# Editing a minibinder along the strands of a plant phosphatase-like protein

The starting design is a 77-residue minibinder that pairs two of its strands with strands of its target, putative inactive purple acid phosphatase 27 from flowering plants (the sequence used may be a single domain). All structures and binding effects here are model predictions, not experimental findings.

Target: MDEDLSSVDRSRTPWVIFIGHRPMYSSHGGILPNVDSNFVASVEPLLLNYQVDLVFFGHVHNYERTCAVYQGNCKGMPTTDKSGIDVYDNSNYTAPVHVIVGAGVFNLDNFPNKGEAWSLSRVSEFGYGKVHATRTDMLVQFVNSSSMEIRDQFRIVKGAPANKSLSLII

Starting design: RLRVEIERSDGDTLLRIRLFDDDDDDDDDDDDPLLEILIAVSSPATADVSADDDGVTIELLFPADDDGPVRVRAADL

Structure prediction before any mutation:
């Protein structure tokens, strides 16, 4: 992973997504450990260093969305647009946004550990994640798989398509 | 119209999703996507990828832990 991410040209590849198994941040407790502290120690710094925009995890059977979070702290909070949709501005990247989307099968998990500052949205319903991406806008939705209703959504946005080549040629 | 291509590498641990403009099929631009998304994968998941009028749509479902590598379905497959 480290080698692959180090070669990415972000002017051609505006969006980088990581898909893992066990979440780094979860408001669910249980009998089995949901967070692998060794994995977090090894991988979370890499996500930040390579400016990963969005992280999806399964394992926990619910939906949860964080602030832009690193080492337990919100490094960036979204702003809410006029339609009530949270927007993360990654033209000034701070940290990845984490999403648990493990509610596809079997059973649902609750949120006994809710109230952490990094946890911004929690839904315990069967559903799937949906991403619609353009060069400058990534709309992420959690869709209830029975009703097909959108149960949470947010945007991650970037400035102009070129990297800092927005600098004028003078 | 827009189309999507998916490149898998490193034993399906890296997915590159590229969006192309089929209606602007000049020879000089065949290798220049309008958009590229990189997905680094360390867990089984199902992703369904398609192009629409202005971008890429990805639908992501996490099945049970033992489903194996990421399965990707594209409209162009």
């Amino acid at each position: 992973m480290d080698e692959d991410l180090s070669s990415v040209d972000r002017s051609r590849t505006p969006w980088v997504i990581f898909i893992g198994h066990r979440p780094m941040y979860s408001s669910h407790g249980g009998i089995l450990p949901n967070v692998d502290s060794n994995f977090v120690a090894s991988v979370e710094p890499l996500l930040l260093n390579y400016q990963v925009d969005l992280v999806f995890f399964g394992h926990v059977h619910n939906y949860e969305r964080t602030c832009a979070v690193y080492q337990g702290n919100c490094k960036g909070m979204p702003t809410t647009d006029k339609s009530g949709i949270d927007v993360y501005d990654n033209s000034n990247y701070t940290a990845p946004v984490h999403v648990i989307v493990g509610a596809g099968v079997f059973n649902l998990d609750n949120f006994p550990n809710k109230g952490e500052a990094w946890s911004l949205s929690r839904v315990s319903e069967f559903g799937y994640g949906k991403v619609h991406a353009t060069r400058t806008d990534m709309l992420v939705q959690f869709v209830n798989s029975s009703s097909m209703e959108i149960r949470d959504q947010f945007r991650i946005v970037k400035g102009a398509p070129a990297n800092k080549s927005l600098s004028l040629i003078i | 119209r827009l189309r999507v291509e998916i490149e898998r590498s490193d034993g399906d641990t890296l997915l590159r999703i590229r969006l192309f403009d089929d209606d602007d099929d000049d020879d000089d631009d065949d290798d220049d996507p309008l958009l590229e998304i990189l997905i680094a994968v360390s867990s089984p998941a199902t992703a369904d990828v398609s192009a629409d009028d202005d971008g890429v749509t990805i639908e992501l479902l996490f099945p049970a832990d033992d489903d194996g590598p990421v399965r990707v379905r594209a409209a162009d497959l």

The binder's third strand makes backbone hydrogen bonds with target W15, I17 and I19, and its fifth does so with target G129, V131 and A133. Binder L60 and F62 rest against target I19 and F56. Each trial edits the baseline, the best design so far, which initially is this one.

## The paired strands and their loops

Following I39V and A64P, how does the binder compare with the baseline? It is predicted to bind better, and both edits carry forward. V39 keeps target I19 but lets go of I17, while P64 adds target V105 to alanine's contact with F106. Proline may stiffen the loop against this hydrophobic patch. Elsewhere, binder S9 and D10 gain hydrogen bonds to target D4 and M1, so neither edit can claim the credit alone.

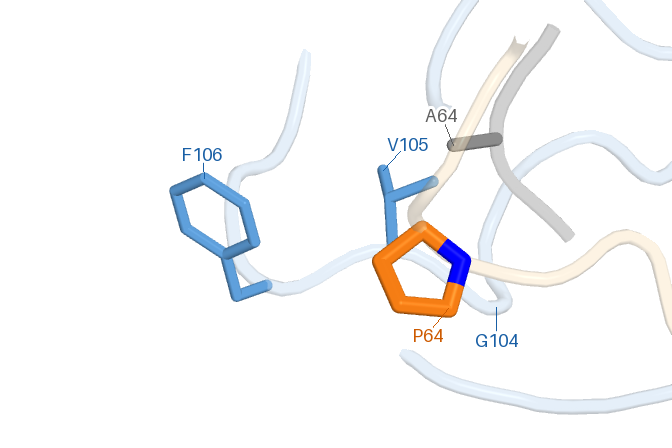
A64P beside target G104, V105 and F106, with the old side chain gray, the new one orange and target residues blue. These views use one predicted model apiece and draw its polar contacts as dashes; the text counts only contacts that most of the models share.

With L34Y, D54E and I58E, is binding tightened or loosened? Greatly loosened, by the look of the model, which cannot place the variant reliably. In the baseline, L34 lies against target W15, A133, T134 and R135, D54 only grazes the target, and I58 touches target V131. A bulkier ring at 34 or a charge beside that valine could be responsible.

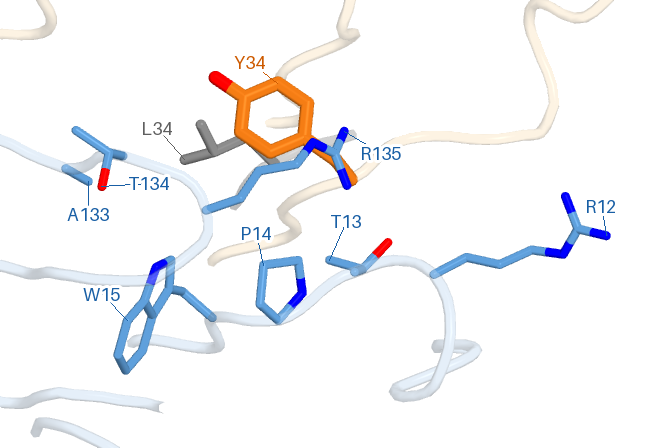
L34Y overlaid on the baseline pose, near target W15, A133, T134 and R135.

What is the effect of A40M, I58V and L61V? Favourable: predicted binding improves, and all three join the baseline. M40 keeps alanine's backbone bond to target I19 and also reaches F18, G20 and F39. V58 retains its backbone bond to target V131 but loses the packing, and V61 trades target G104 for Y128. Flexible methionine meeting two aromatic rings is a plausible source of the gain, though it is not tested alone.

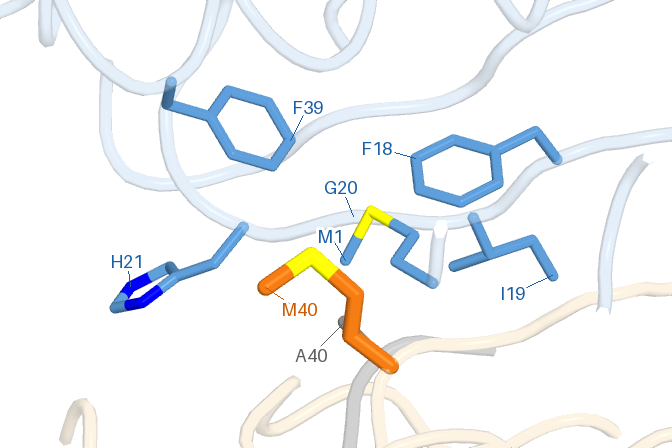
A40M among target F18, I19, G20 and F39.

## Along the fifth strand

Does the D24L, T57D and L60I variant represent an improvement? No, it is a large predicted regression, with no trustworthy docked structure. D24 has no lasting target contact, T57 leans on target K130, and L60 nestles against target I19 and F56. Isoleucine branches closer to the backbone than leucine and may fit poorly there.

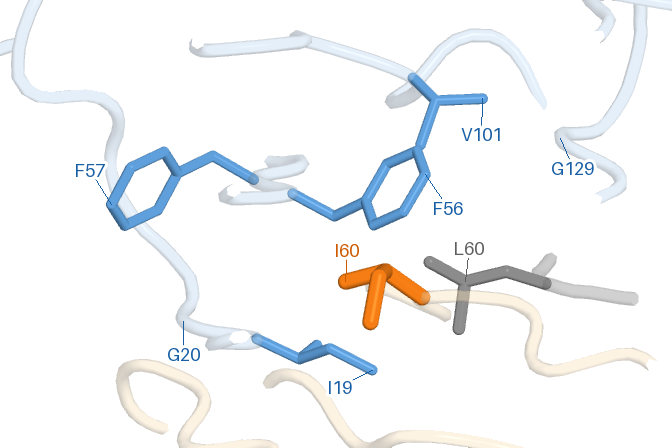
L60I overlaid on the baseline pose, near target I19, F56 and G129.

After E59D, L60I and D66P, how does binding compare with the baseline? It is predicted to be far worse. D59 gains a salt bridge to target K130, I60 keeps leucine's partners, and P66 gives up a faint touch on target H21. Binder P44 and P64 lose target H21 and F106, respectively. Two poor results now share L60I, making it a suspect without isolating it.

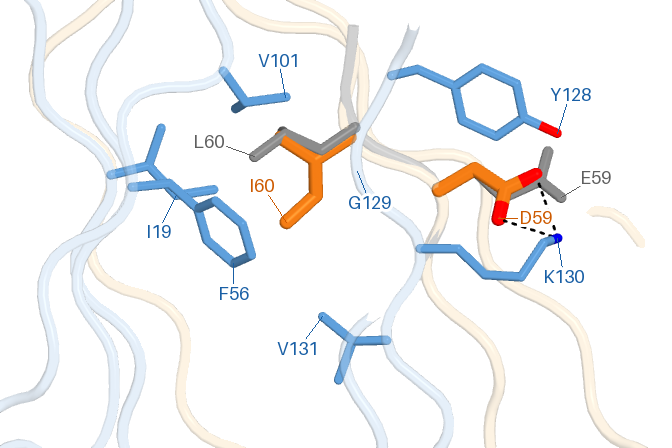
L60I and E59D beside target I19, F56, Y128 and K130.

Do R16N, T57V and F62W tighten or loosen binding? They appear to loosen it sharply, leaving the modelled placement uncertain. Baseline R16 hydrogen-bonds to the backbone of target D4, T57 contacts target K130, and F62 sits among target F57, G58, V101 and G102. Asparagine may be too short for that bond, and tryptophan too large for that space.

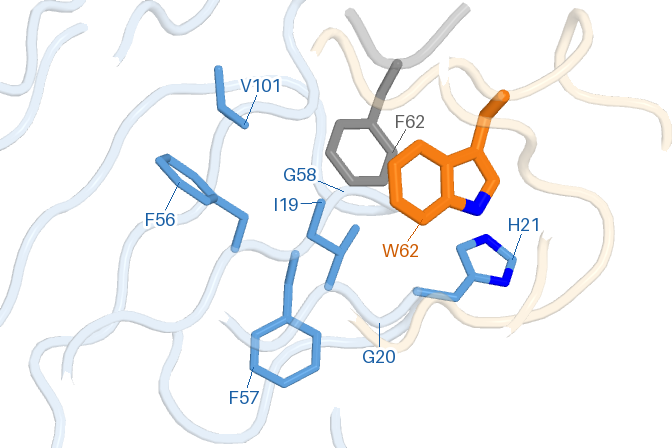
F62W overlaid on the baseline pose, near target F57, G58 and V101.

## Both edges of the interface

How do L14Y and L35A affect binding? Very unfavourably, the prediction says, and the binder adopts a different pose. Y14 loses leucine's contact with target M1. Position 35 leaves target W15 and I17 and ends up against V101. Alanine may offer too little hydrophobic surface to hold the third strand in place.

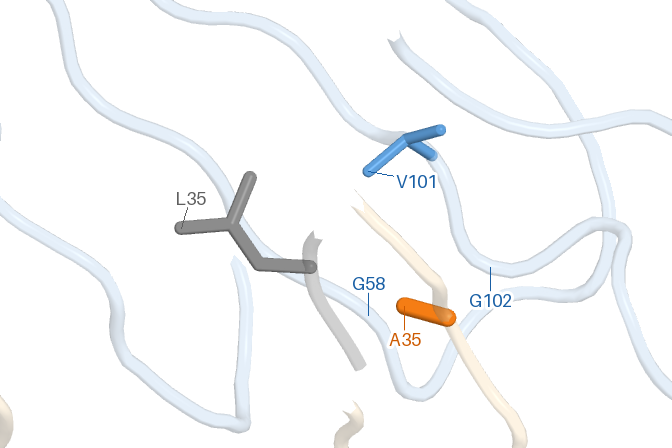
L35A near target G58, V101 and G102, with the old binder overlaid on the new pose.

Is the variant with D30Q and T57D an improvement? No, predicted binding is neither better nor worse, so the baseline stays. Q30 drops a marginal contact with target R12. D57 moves from target K130 to a hydrogen bond with H132, which binder D54 also engages. This looks like an even exchange, and suggests T57D alone does not explain the earlier regression that included it.

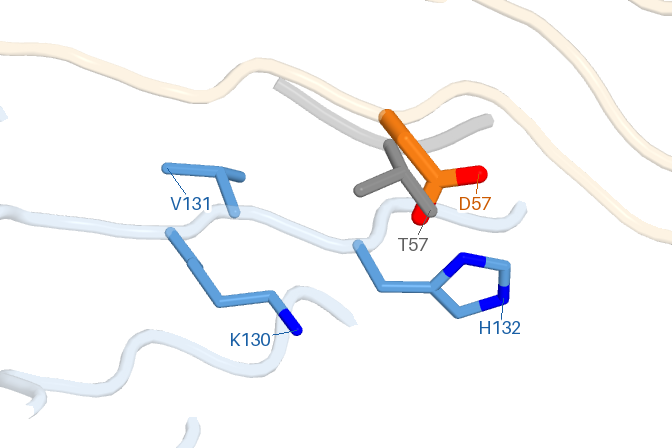
T57D beside target K130, V131 and H132.

Following L35E, E36Y and L60M, how does the binder compare with the baseline? It is expected to bind much worse, and no dependable pose emerges. Baseline L35 covers target W15 and I17, while E36 pairs with their backbone and touches target V8. L60 rests on target I19 and F56. A charge on the hydrophobic surface under position 35 is probably costly, though the other edits may contribute.

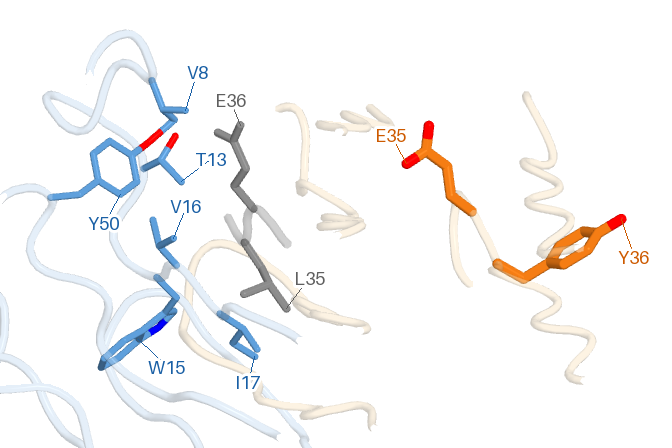
E36Y and L35E overlaid on the baseline pose, near target V8, W15 and I17.

With P33A, V39I and P64A, is binding tighter or looser? Much looser, as computed, and the pose shifts. A33 loses proline's backbone bond to target T13. The other two edits restore starting residues: I39 regains target I17, and A64 loses target V105. The hydrogen bonds from binder S9 and D10 also vanish. That fits the earlier gain, although P33A clouds the comparison.

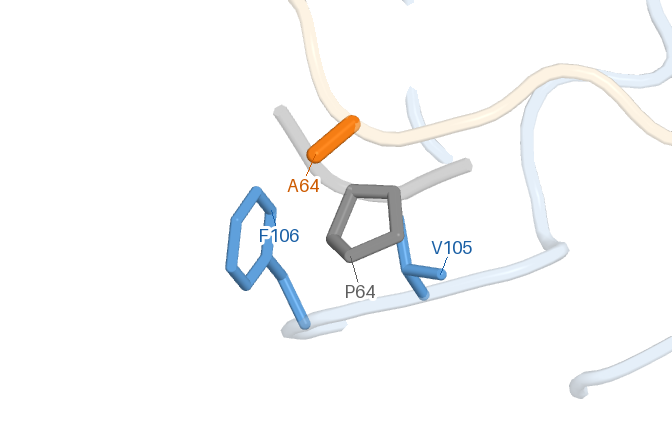
P64A beside target V105 and F106.

## Polar contacts and outlying loops

What effect do E36R and G55R have? A strongly unfavourable one, according to the model. R36 keeps the strand pairing and adds a salt bridge to target D4, plus hydrogen bonds to its backbone and to target S7. R55, like the glycine it replaces, only skims the surface around target H132 and A133. These contacts do not explain the loss.

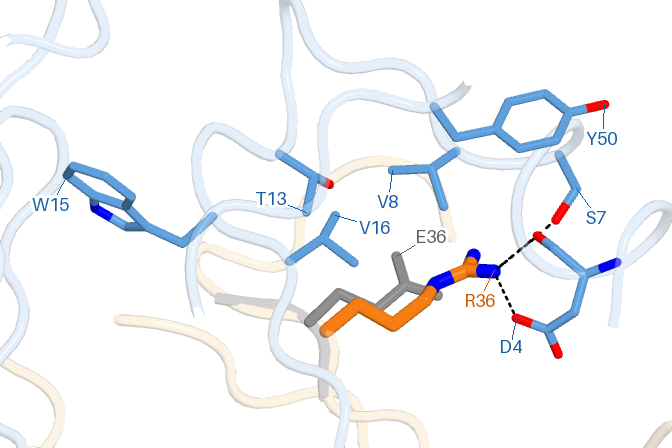
E36R near target D4, S7, V8 and W15.

Do D30Y, P33T and D52H improve on the baseline? No, they give a predicted regression. Y30 still just brushes target R12, and H52 settles more closely on target H132. T33 touches target T13, but its backbone bond switches from that residue to target R135. Meanwhile binder D32 loses its salt bridge to target R12 and its own bond to R135, which may outweigh the additions.

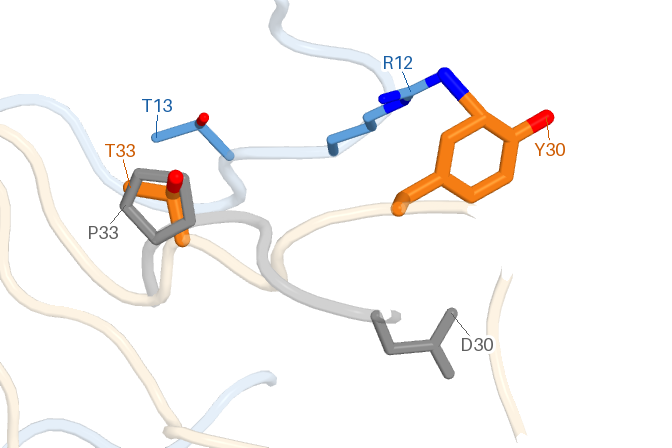
P33T and D30Y beside target R12 and T13.

With L14K, R16Q and D66S in place, how does the binder compare with the baseline? It is predicted to bind far worse, with no convincing placement. In the baseline, L14 contacts target M1, R16 bonds to the backbone of target D4, and D66 grazes target H21. Adding charge at 14 and shortening 16 may weaken the hold on the target's N-terminal segment.

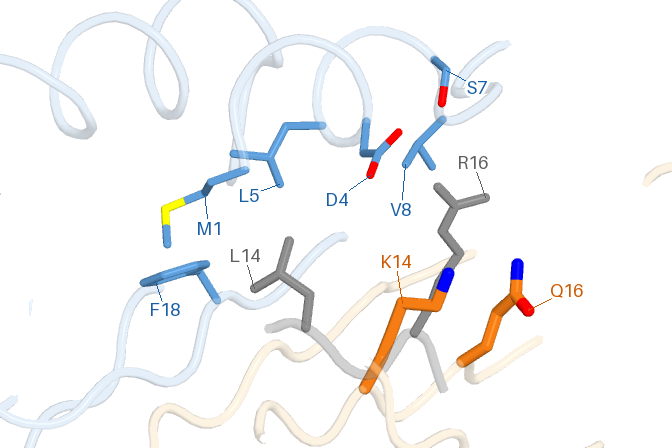
R16Q and L14K overlaid on the baseline pose, near target M1, D4 and L5.

Is binding tightened or loosened by D23N and D48E? Greatly loosened, it seems from the prediction, and the binder docks differently. Neither position makes a lasting target contact before or after, so direct contacts offer no explanation.

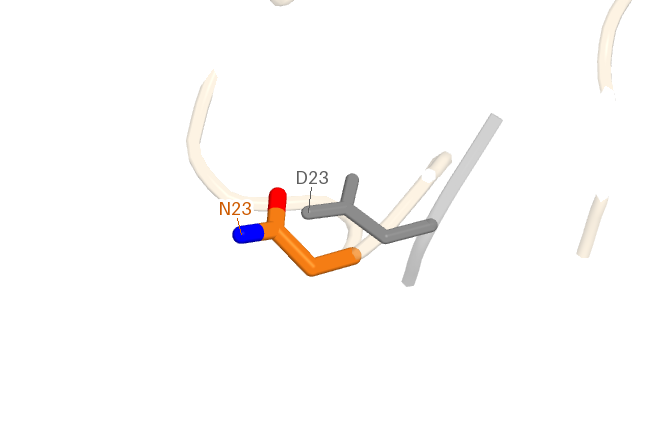
D23N with the old binder overlaid on the new pose, and no target residue close enough to draw.

What do P33T, G55T and V56T do to binding? Predicted binding suffers badly, and the model settles on no reliable arrangement. Baseline P33 and V56 make backbone bonds to target T13 and A133, while G55 makes only slight contact. Threonine generally suits strands, but replacing glycine and proline could alter the backbone shapes leading into the paired segments.

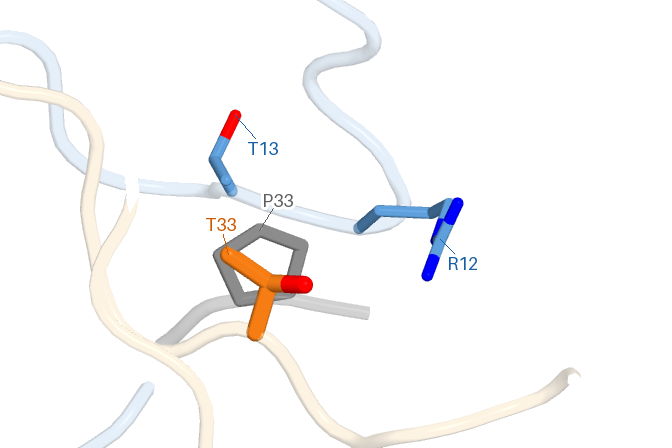
P33T near target R12 and T13.

Does the D32V and P33V variant represent an improvement? No, the model predicts a regression. V32 cannot keep aspartate's salt bridge to target R12, and it also loses the backbone bond to target R135. V33 touches target T13 without proline's hydrogen bond, and binder L34 comes unpaired from target W15. The entry to the third strand appears to fray.

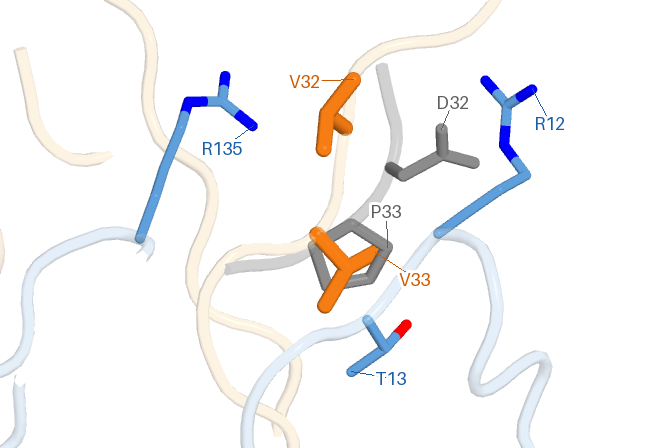
P33V and D32V beside target R12, T13 and R135.

## What this target wants

The best design carries I39V, A40M, I58V, L61V and A64P. It is predicted to bind far better than the start, and its interface is modelled with confidence.

Final design: RLRVEIERSDGDTLLRIRLFDDDDDDDDDDDDPLLEILVMVSSPATADVSADDDGVTVELVFPPDDDGPVRVRAADL

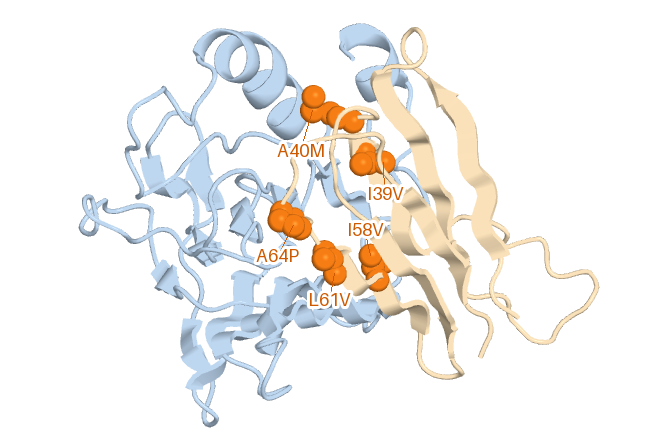
The final complex, with the target pale blue, the binder pale orange and side chains changed from the start as orange spheres.

The predictions favor keeping both strand pairings: binder 34–40 along target W15–I19, and binder 56–60 along target G129–A133. Hydrophobic side chains fill in around them, with L35 on target W15 and I17, V39 and L60 on target I19, and F62 by target F57 and V101. The favored extensions are methionine at 40, reaching target F18 and F39, and proline at 64, against target V105 and F106.

At the rim, the models prefer binder D32 facing target R12, with P33 beside it, and binder L14 and R16 at the target's N-terminal segment. Position 57 appears to accept threonine or aspartate.

The predictions discourage shrinking or charging L35, replacing L60 or P33, and enlarging F62. New salt bridges do not guarantee a predicted gain, and even edits away from the interface can accompany a changed pose. Since every trial combines edits, these preferences for individual residues remain inferences.